Fitting a helical minibinder to a response regulator surface

How can a small protein cover an oily patch while also satisfying the charges around it? Burying nonpolar side chains is favorable, but a charged or polar group that loses its water needs a new partner. That was the problem posed by this site on a response regulatory domain-containing protein from Marispirochaeta, where a hydrophobic helix face lay beside loops bearing acidic side chains and exposed backbone.

The target sequence was: MNSEGQKVILVCDDEDLMRQVAGSILERAGYAVLHAAGGEEAVLTYQRKSPEVDLVLMDLSMPEESGLDVFRRLKACDAKVRVLFSSGFQNDERLETALREGALGFLQKPYTMDKMLRMVRKYV

The starting minibinder, 64 residues long, was: MSKKEKKKKLREDLKKLLEIYPKLEAIKEKVGKDKNKPAYSTVKEMQDYVLMIIHYVAHEIKKI

Predicted complex (target, then binder):
Amino acid sequence: MNSEGQKVILVCDDEDLMRQVAGSILERAGYAVLHAAGGEEAVLTYQRKSPEVDLVLMDLSMPEESGLDVFRRLKACDAKVRVLFSSGFQNDERLETALREGALGFLQKPYTMDKMLRMVRKYV
Amino acid sequence: MSKKEKKKKLREDLKKLLEIYPKLEAIKEKVGKDKNKPAYSTVKEMQDYVLMIIHYVAHEIKKI
Repeated sequence: MNSEGQKVILVCDDEDLMRQVAGSILERAGYAVLHAAGGEEAVLTYQRKSPEVDLVLMDLSMPEESGLDVFRRLKACDAKVRVLFSSGFQNDERLETALREGALGFLQKPYTMDKMLRMVRKYV
Repeated sequence: MSKKEKKKKLREDLKKLLEIYPKLEAIKEKVGKDKNKPAYSTVKEMQDYVLMIIHYVAHEIKKI
């Protein structure tokens, strides 16, 4: 939660245009949004802002470093980190692993605006 | 067409879709705060279809 009392969502996705639409939906719903294009930026941003970050929306399938690997790095920084994964169109074994390792849940693509907001509200 | 050129074209298509999304949001606000009216729900459905198309295009980009 930031100084203005807004819940803060860190959106991590290497596809900047997808990240922009997700951010726009969240901002219109009243959330503050932080952006990360990949794992390195996500970890640095989380470390700088972690008291304020209420939820991380993490893309599972990123080419340089998978969302699962980024999740493990975030947990190393903060064992209480709250992560909701965005998963692709197909089943992914990494999602099962992420859930076993403490991820809150997942948001299966393709999803509607309402489904995204409902899942974020459940876990933020 | 090279992988690089194909990805660039798909990203241009994705940018066009992203221009449509906020326009639909503005229209939704103008057609009424009355969420029971058919115009509001119709624009909301259009937004959901645009978002789904955005997901499909982004998926194609990731496959390259």

All the structures and effects described here were predicted by a model, and none was checked by experiment.

At the outset, the binder's first helix ran along the target's Leu17, Val21 and Ile25, with salt bridges at either end. Its second helix crossed the target loop from Lys109 to Thr112 and reached the acidic cluster of Asp13, Asp14 and Asp59. Each mutant was made from, and compared with, the working design, meaning the best one up to that point.

The first mutant changed leucine 18 to isoleucine in the binder's first helix, and computed binding went up. Both side chains lay against the target's Leu17 and Val21. Elsewhere, binder His55 gained contact with the target's Phe89 while some other packing was lost, so the contacts offered no clear explanation. This mutant became the working design.

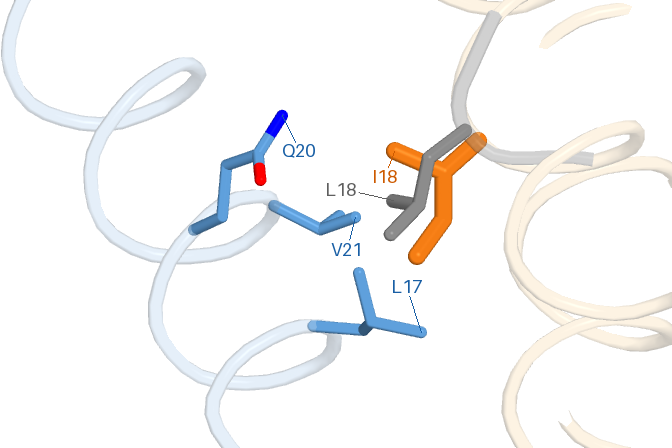
Leucine 18 to isoleucine beside the target's Leu17, Gln20 and Val21, with the old side chain gray, the new one orange and target residues blue. Each close-up shows one of several predicted models, with close polar atoms joined by dashes; the description keeps to bonds found in a majority of the models.

Changing tyrosine 21 to tryptophan together with histidine 55 to tryptophan was predicted to diminish binding. On the first helix, Trp21 kept the target's Ile25 and added Met113. On the second, Trp55 gave up the target's Phe89 but hydrogen-bonded to the backbone of Tyr111. Binder Leu51 lost the target's Ile25, so the bulky rings may have disturbed nearby packing. Neither was kept.

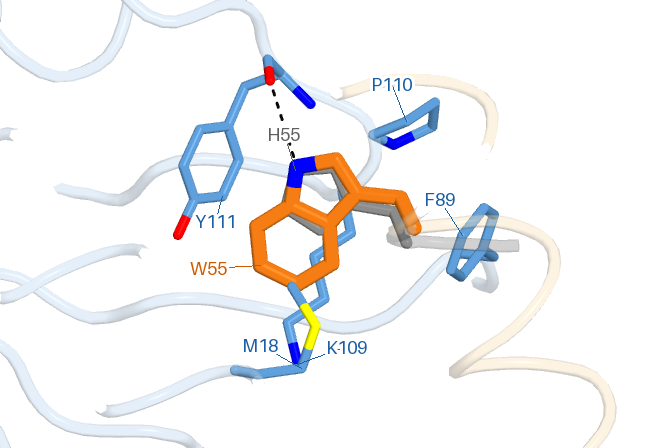
Histidine 55 to tryptophan, with the target's Met18, Phe89, Lys109, Pro110 and Tyr111.

Histidine 55 to glutamine, made alone, ranked better and was carried forward. Glutamine gave up the target's Phe89 and Lys109, stayed against Met18, Pro110 and Tyr111, and hydrogen-bonded to the Tyr111 backbone. Binder Lys62 also gained a salt bridge to the target's Asp13. Since tryptophan had bonded to the same backbone, the advantage may have lain in doing so with a slim, flexible side chain.

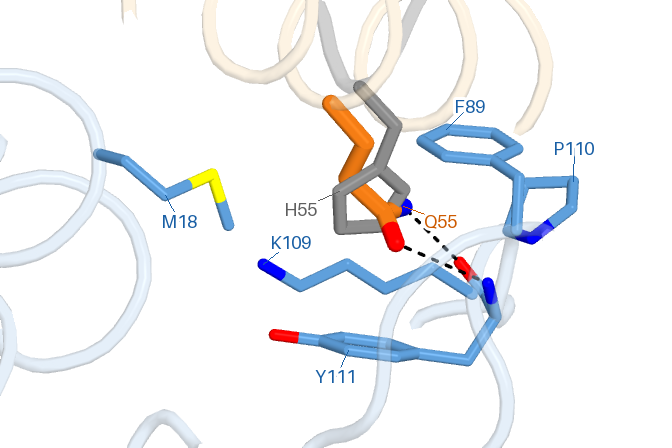
Histidine 55 to glutamine, with the target's Met18, Phe89, Lys109, Pro110 and Tyr111.

Next came glutamate 25 to glutamine with isoleucine 54 to methionine, and computed binding went up. Gln25 still rested on the target's Arg28, though without the salt bridge. On the second helix, Ile54 had only grazed the target's Met18 and Val21, whereas the longer methionine settled against both. That reach plausibly outweighed the lost charge pair, but the substitutions were not separated. Both entered the working design.

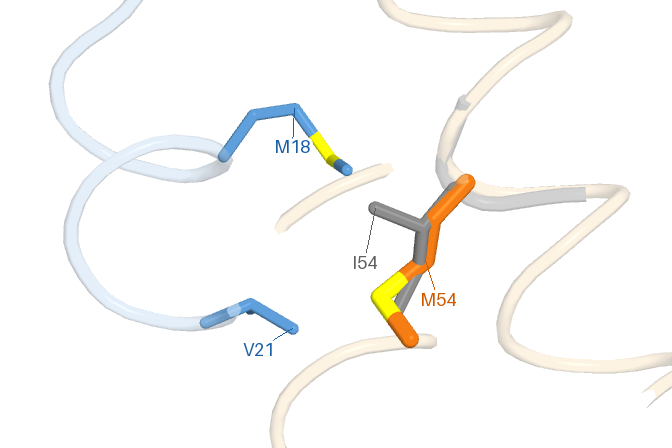
Isoleucine 54 to methionine, beside the target's Met18 and Val21.

With arginine 11 to leucine and leucine 51 to valine, computed binding went down sharply. Arg11 had formed salt bridges with the target's Glu15 and Asp16, while leucine merely brushed Leu17. Leu51 had nestled against the target's Ile25, Thr112 and Met113, while the shorter valine scarcely reached the surface. Charge pairing and hydrophobic packing were lost together, and the mutant was set aside.

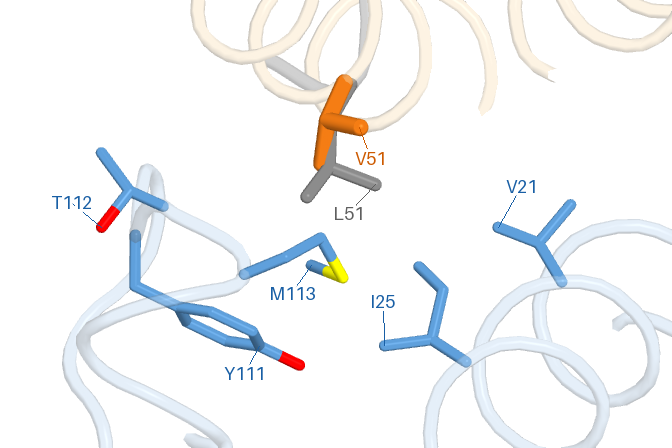
Leucine 51 to valine, among the target's Val21, Ile25, Tyr111, Thr112 and Met113.

Returning isoleucine 18 to leucine while changing glutamate 29 to aspartate was predicted to boost binding, and both were retained. Leu18 touched the target's Gln20 as well as Leu17 and Val21, and Asp29 preserved the salt bridge to the target's Arg28. The binder's Tyr21 and Gln47 also picked up the target's Met113. Because isoleucine had earlier been preferred, the gain may have come from aspartate or from the altered surroundings of position 18.

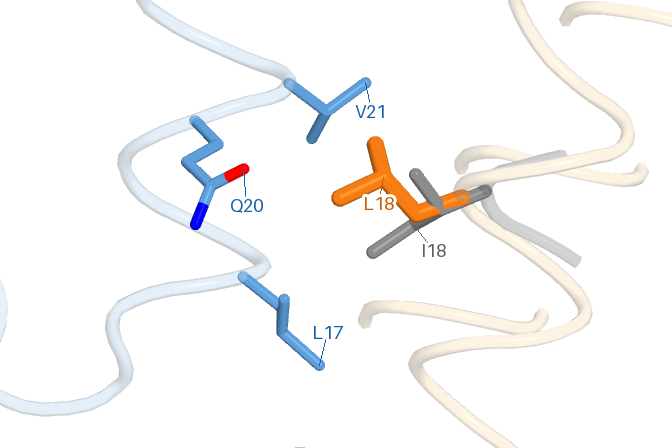
Isoleucine 18 to leucine, beside the target's Leu17, Gln20 and Val21.

A mutant combining leucine 51 to tyrosine with methionine 52 to isoleucine ranked about the same. Tyrosine met the same target residues as leucine, namely Val21, Ile25 and Tyr111 through Met113, and Ile52 took over methionine's contact with the target's Pro110. There seemed to be room for a ring at 51, with no evident reward. The working design stayed as it was.

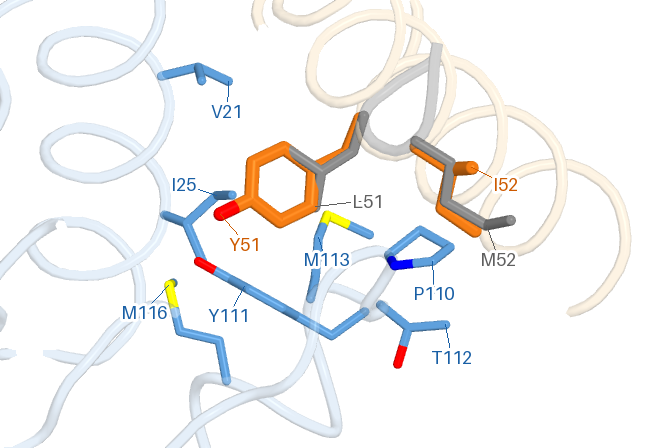
Leucine 51 to tyrosine and methionine 52 to isoleucine, with target residues including Val21, Ile25 and Pro110 through Met113.

Leucine 18 to isoleucine, lysine 44 to arginine and aspartate 48 to glutamate together ranked far worse and were dropped. Ile18 lost the target's Gln20, while Arg44 maintained the salt bridge to the target's Asp114. Asp48, on the second helix, had hydrogen-bonded to the backbone of the target's Met113. The longer glutamate also reached the Asp114 backbone, but brought its negative charge close to that acidic side chain. Repulsion was a plausible cause, although nothing isolated it.

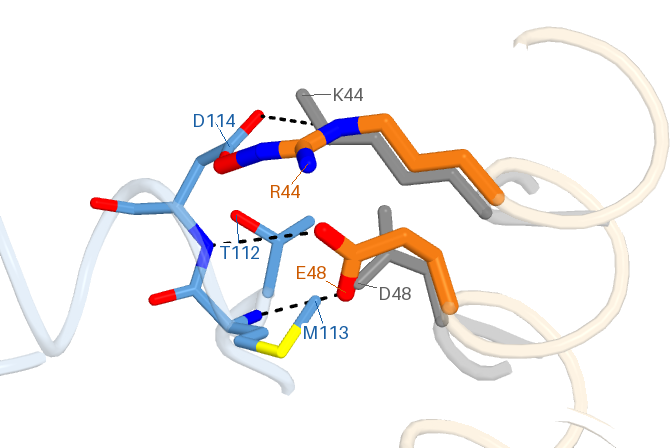
Aspartate 48 to glutamate and lysine 44 to arginine, near the target's Thr112, Met113 and Asp114.

Pairing leucine 51 to phenylalanine with alanine 58 to isoleucine sent computed binding down. Both larger side chains found more of the target, Phe51 adding Met18 and Ile58 adding Glu15. However, the binder's first helix lost contacts with the target's Glu15, Asp16 and Gln20, and binder Asp48 came near the like charge of the target's Asp114. The extra bulk may have shifted how the helices sat, and it was not kept.

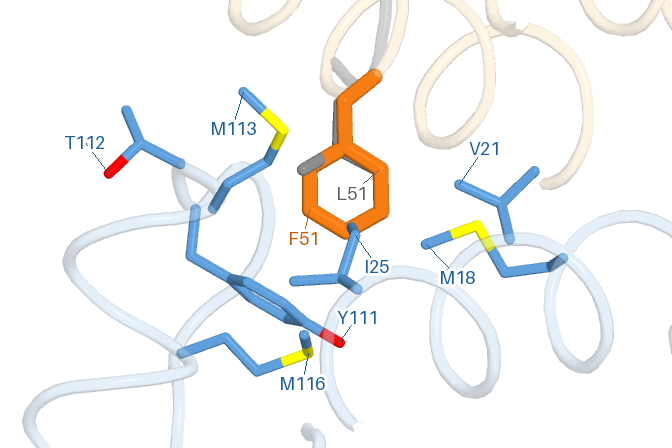
Leucine 51 to phenylalanine, among target residues including Met18, Val21, Ile25, Tyr111 and Met113.

Aspartate 48 to tyrosine with alanine 58 to lysine was predicted to diminish binding greatly, and was discarded. The binder could not be placed reliably on the target, so its new contacts were unknown. One could only infer harm from removing the aspartate that bonded to the target's Met113 backbone, or from putting a long, charged side chain where alanine had fitted against the target's Met18.

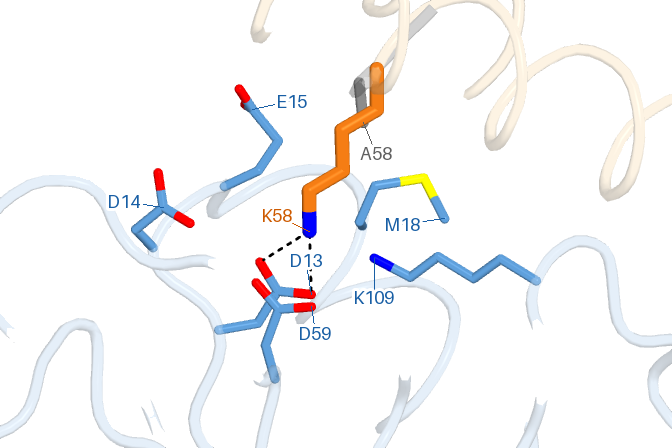
Alanine 58 to lysine, with the target's Asp13, Asp14, Glu15, Met18, Asp59 and Lys109.

Tyrosine 56 to histidine left computed binding essentially unchanged. From the second helix, tyrosine had touched the target's Phe89 and Pro110, and the smaller ring retained only Phe89. The proline contact apparently mattered little at this position. The working design kept its tyrosine.

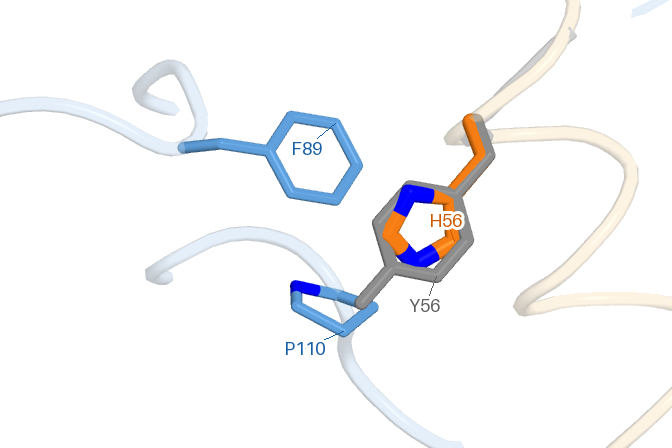
Tyrosine 56 to histidine, beside the target's Phe89 and Pro110.

The next mutant carried tyrosine 21 to phenylalanine, lysine 44 to histidine and methionine 52 to isoleucine, and it ranked better. Phe21 covered the target's Val21, Ile25 and Met113 as tyrosine had, but without a hydroxyl, which may have suited that oily patch. His44 replaced the salt bridge to the target's Asp114 with a hydrogen bond and leaned on Met113, while Ile52 stayed on the target's Pro110. All three were carried forward, though none could be credited alone.

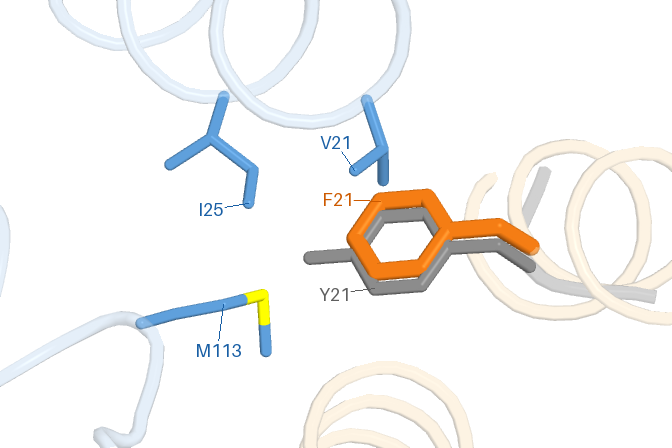
Tyrosine 21 to phenylalanine, with the target's Val21, Ile25 and Met113.

After isoleucine 52 to leucine and lysine 62 to leucine, computed binding went down steeply. Lys62 had formed salt bridges with the target's Asp13, Asp14 and Asp59 and a hydrogen bond to the Ser61 backbone, none of which leucine could supply. The binder was modelled in a different placement, with Leu62 on the target's Met18 and Leu52 displaced from the target's Pro110. Loss of a charged anchor seemed the likelier cause, and neither substitution was retained.

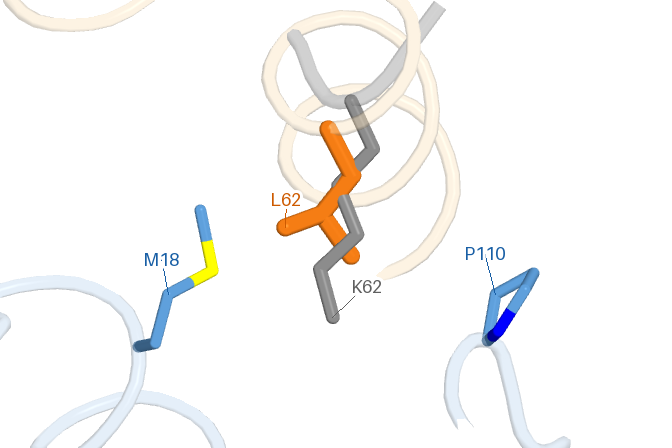
Lysine 62 to leucine near the target's Met18 and Pro110, with the old binder superimposed on the new placement.

Lysine 15 to valine, on the first helix, ranked level with the working design and was not adopted. Valine made firm contact with the target's Leu17, which lysine had only skimmed, but this added packing appeared to be worth little.

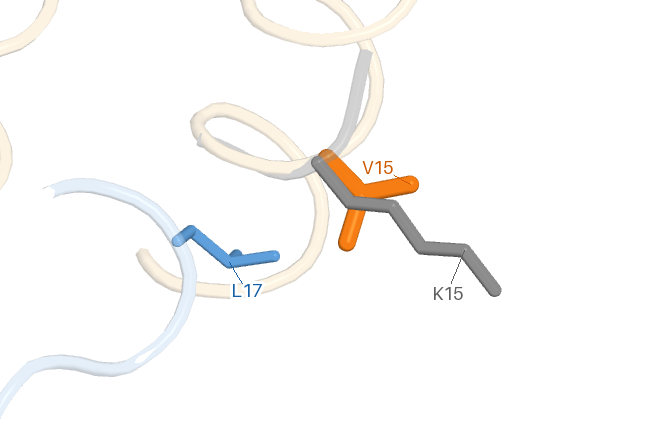
Lysine 15 to valine, beside the target's Leu17.

Leucine 51 to glycine with lysine 62 to arginine was predicted to diminish binding, and was left behind. Glycine, which has no side chain and tends to destabilize helices, gave up leucine's packing across the target's Val21, Ile25 and Tyr111 through Met113. Arg62 preserved the salt bridges to the target's acidic cluster but lost the bond to the Ser61 backbone. Either change could have contributed.

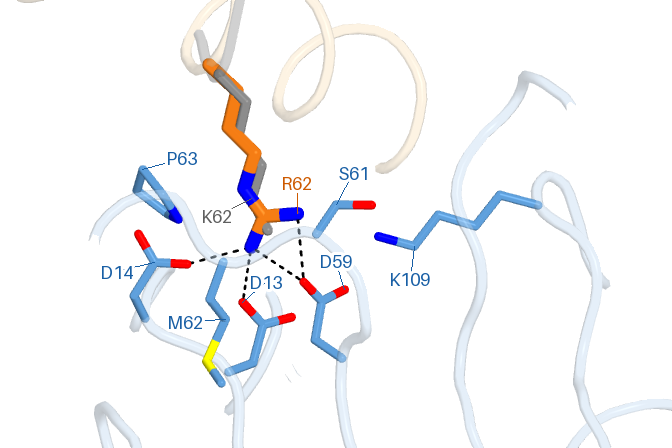
Lysine 62 to arginine, among target residues including Asp13, Asp14, Asp59, Ser61 and Lys109.

Changing leucine 18 to phenylalanine made no appreciable difference to computed binding, so leucine stayed. The ring lay on the same target residues, Leu17, Gln20 and Val21, suggesting that this stretch accepted hydrophobic side chains of several shapes.

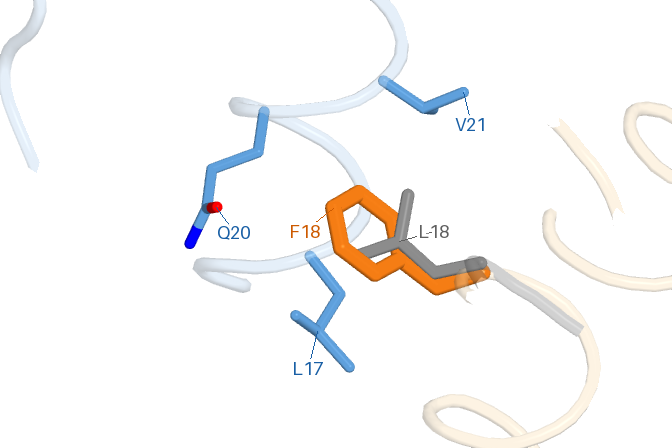
Leucine 18 to phenylalanine, beside the target's Leu17, Gln20 and Val21.

A mutant with aspartate 29 to glutamine and methionine 54 to valine ranked worse and was not kept. Neutral Gln29 lost the salt bridge to the target's Arg28, and Val54 reached the target's Met18 but no longer Val21. This fitted the earlier suggestion that length helped at 54, although leaving Arg28 without an acidic partner on the binder could equally have mattered.

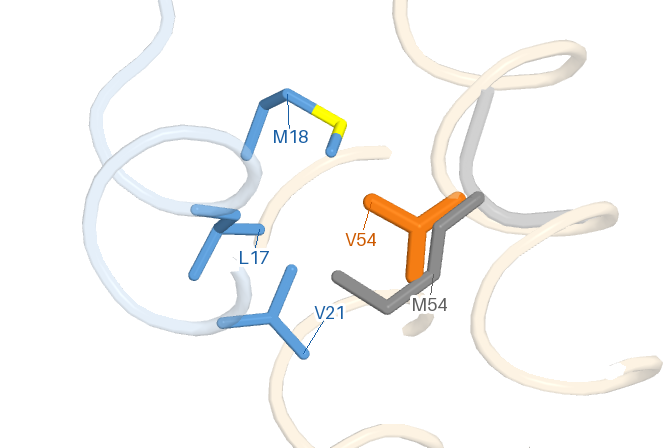
Methionine 54 to valine, with the target's Leu17, Met18 and Val21.

With arginine 11 to lysine and glutamine 47 to methionine, computed binding held steady. Lys11 kept the salt bridge to the target's Glu15 and added Asp16, while Met47 rested on the target's Met113 as glutamine had. Either positive side chain seemed serviceable at 11, and the working design was unchanged.

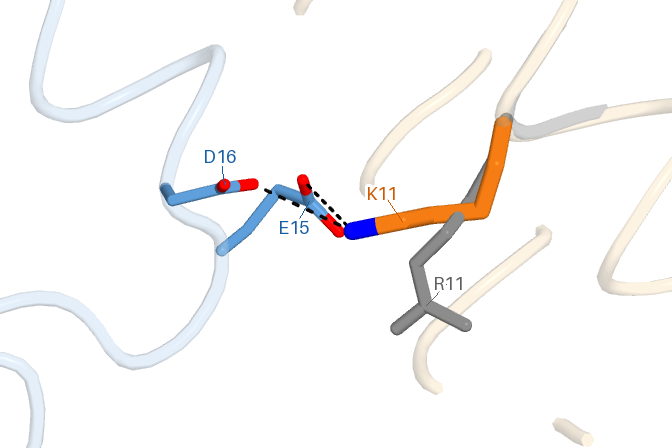
Arginine 11 to lysine, beside the target's Glu15 and Asp16.

Phenylalanine 21 to lysine with lysine 62 to glutamate ranked far worse and was rejected. The binder sat differently, with Lys21 away from the hydrophobic patch and meeting the target's Ser24 and Glu27. Glu62 touched the target's Lys109 and made none of the old bonds to the acidic cluster. Both substitutions presumably opposed the local chemistry, one offering a charge to an oily surface and the other an acid to acids.

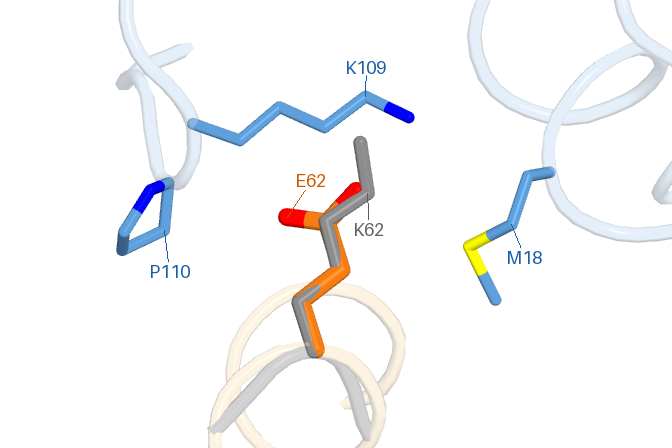
Lysine 62 to glutamate near the target's Met18, Lys109 and Pro110, with the old binder superimposed on the new placement.

The best design overall was therefore the mutant that introduced Phe21, His44 and Ile52, on top of Gln25, Asp29, Met54 and Gln55, with position 18 back at leucine. It ranked far better than the starting binder, and its interface was predicted with confidence.

Its sequence was: MSKKEKKKKLREDLKKLLEIFPKLQAIKDKVGKDKNKPAYSTVHEMQDYVLIIMQYVAHEIKKI

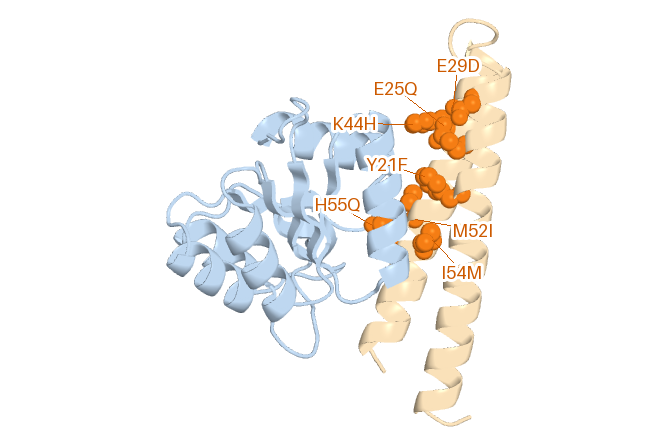
The final complex, with the target pale blue, the binder pale orange and the side chains that differed from the start shown as orange spheres.

Taken together, the predictions favored a hydrophobic center that fitted without crowding. Binder Phe21 and Leu51 covered the target's Val21, Ile25 and Met113, a long, flexible Met54 reached the target's Met18 and Val21, and a nonpolar residue at 18 lay over the target's Leu17. Beside this center, they favored compact polar side chains, with Gln55 bonding to the target's Tyr111 backbone, Asp48 to its Met113 backbone and His44 to its Asp114. Among these polar residues, only Gln55 was supported by a substitution made alone.

Around the rim, the predictions favored complementary charges: a positive residue at 11 for the target's Glu15, an acid at 29 for its Arg28, and especially lysine at 62 for its aspartate cluster. The things to avoid, inferred from combined substitutions, were removing the positive charge at 11 or 62, shrinking 51 or 54, enlarging 48 or 58, and placing a charge at 21.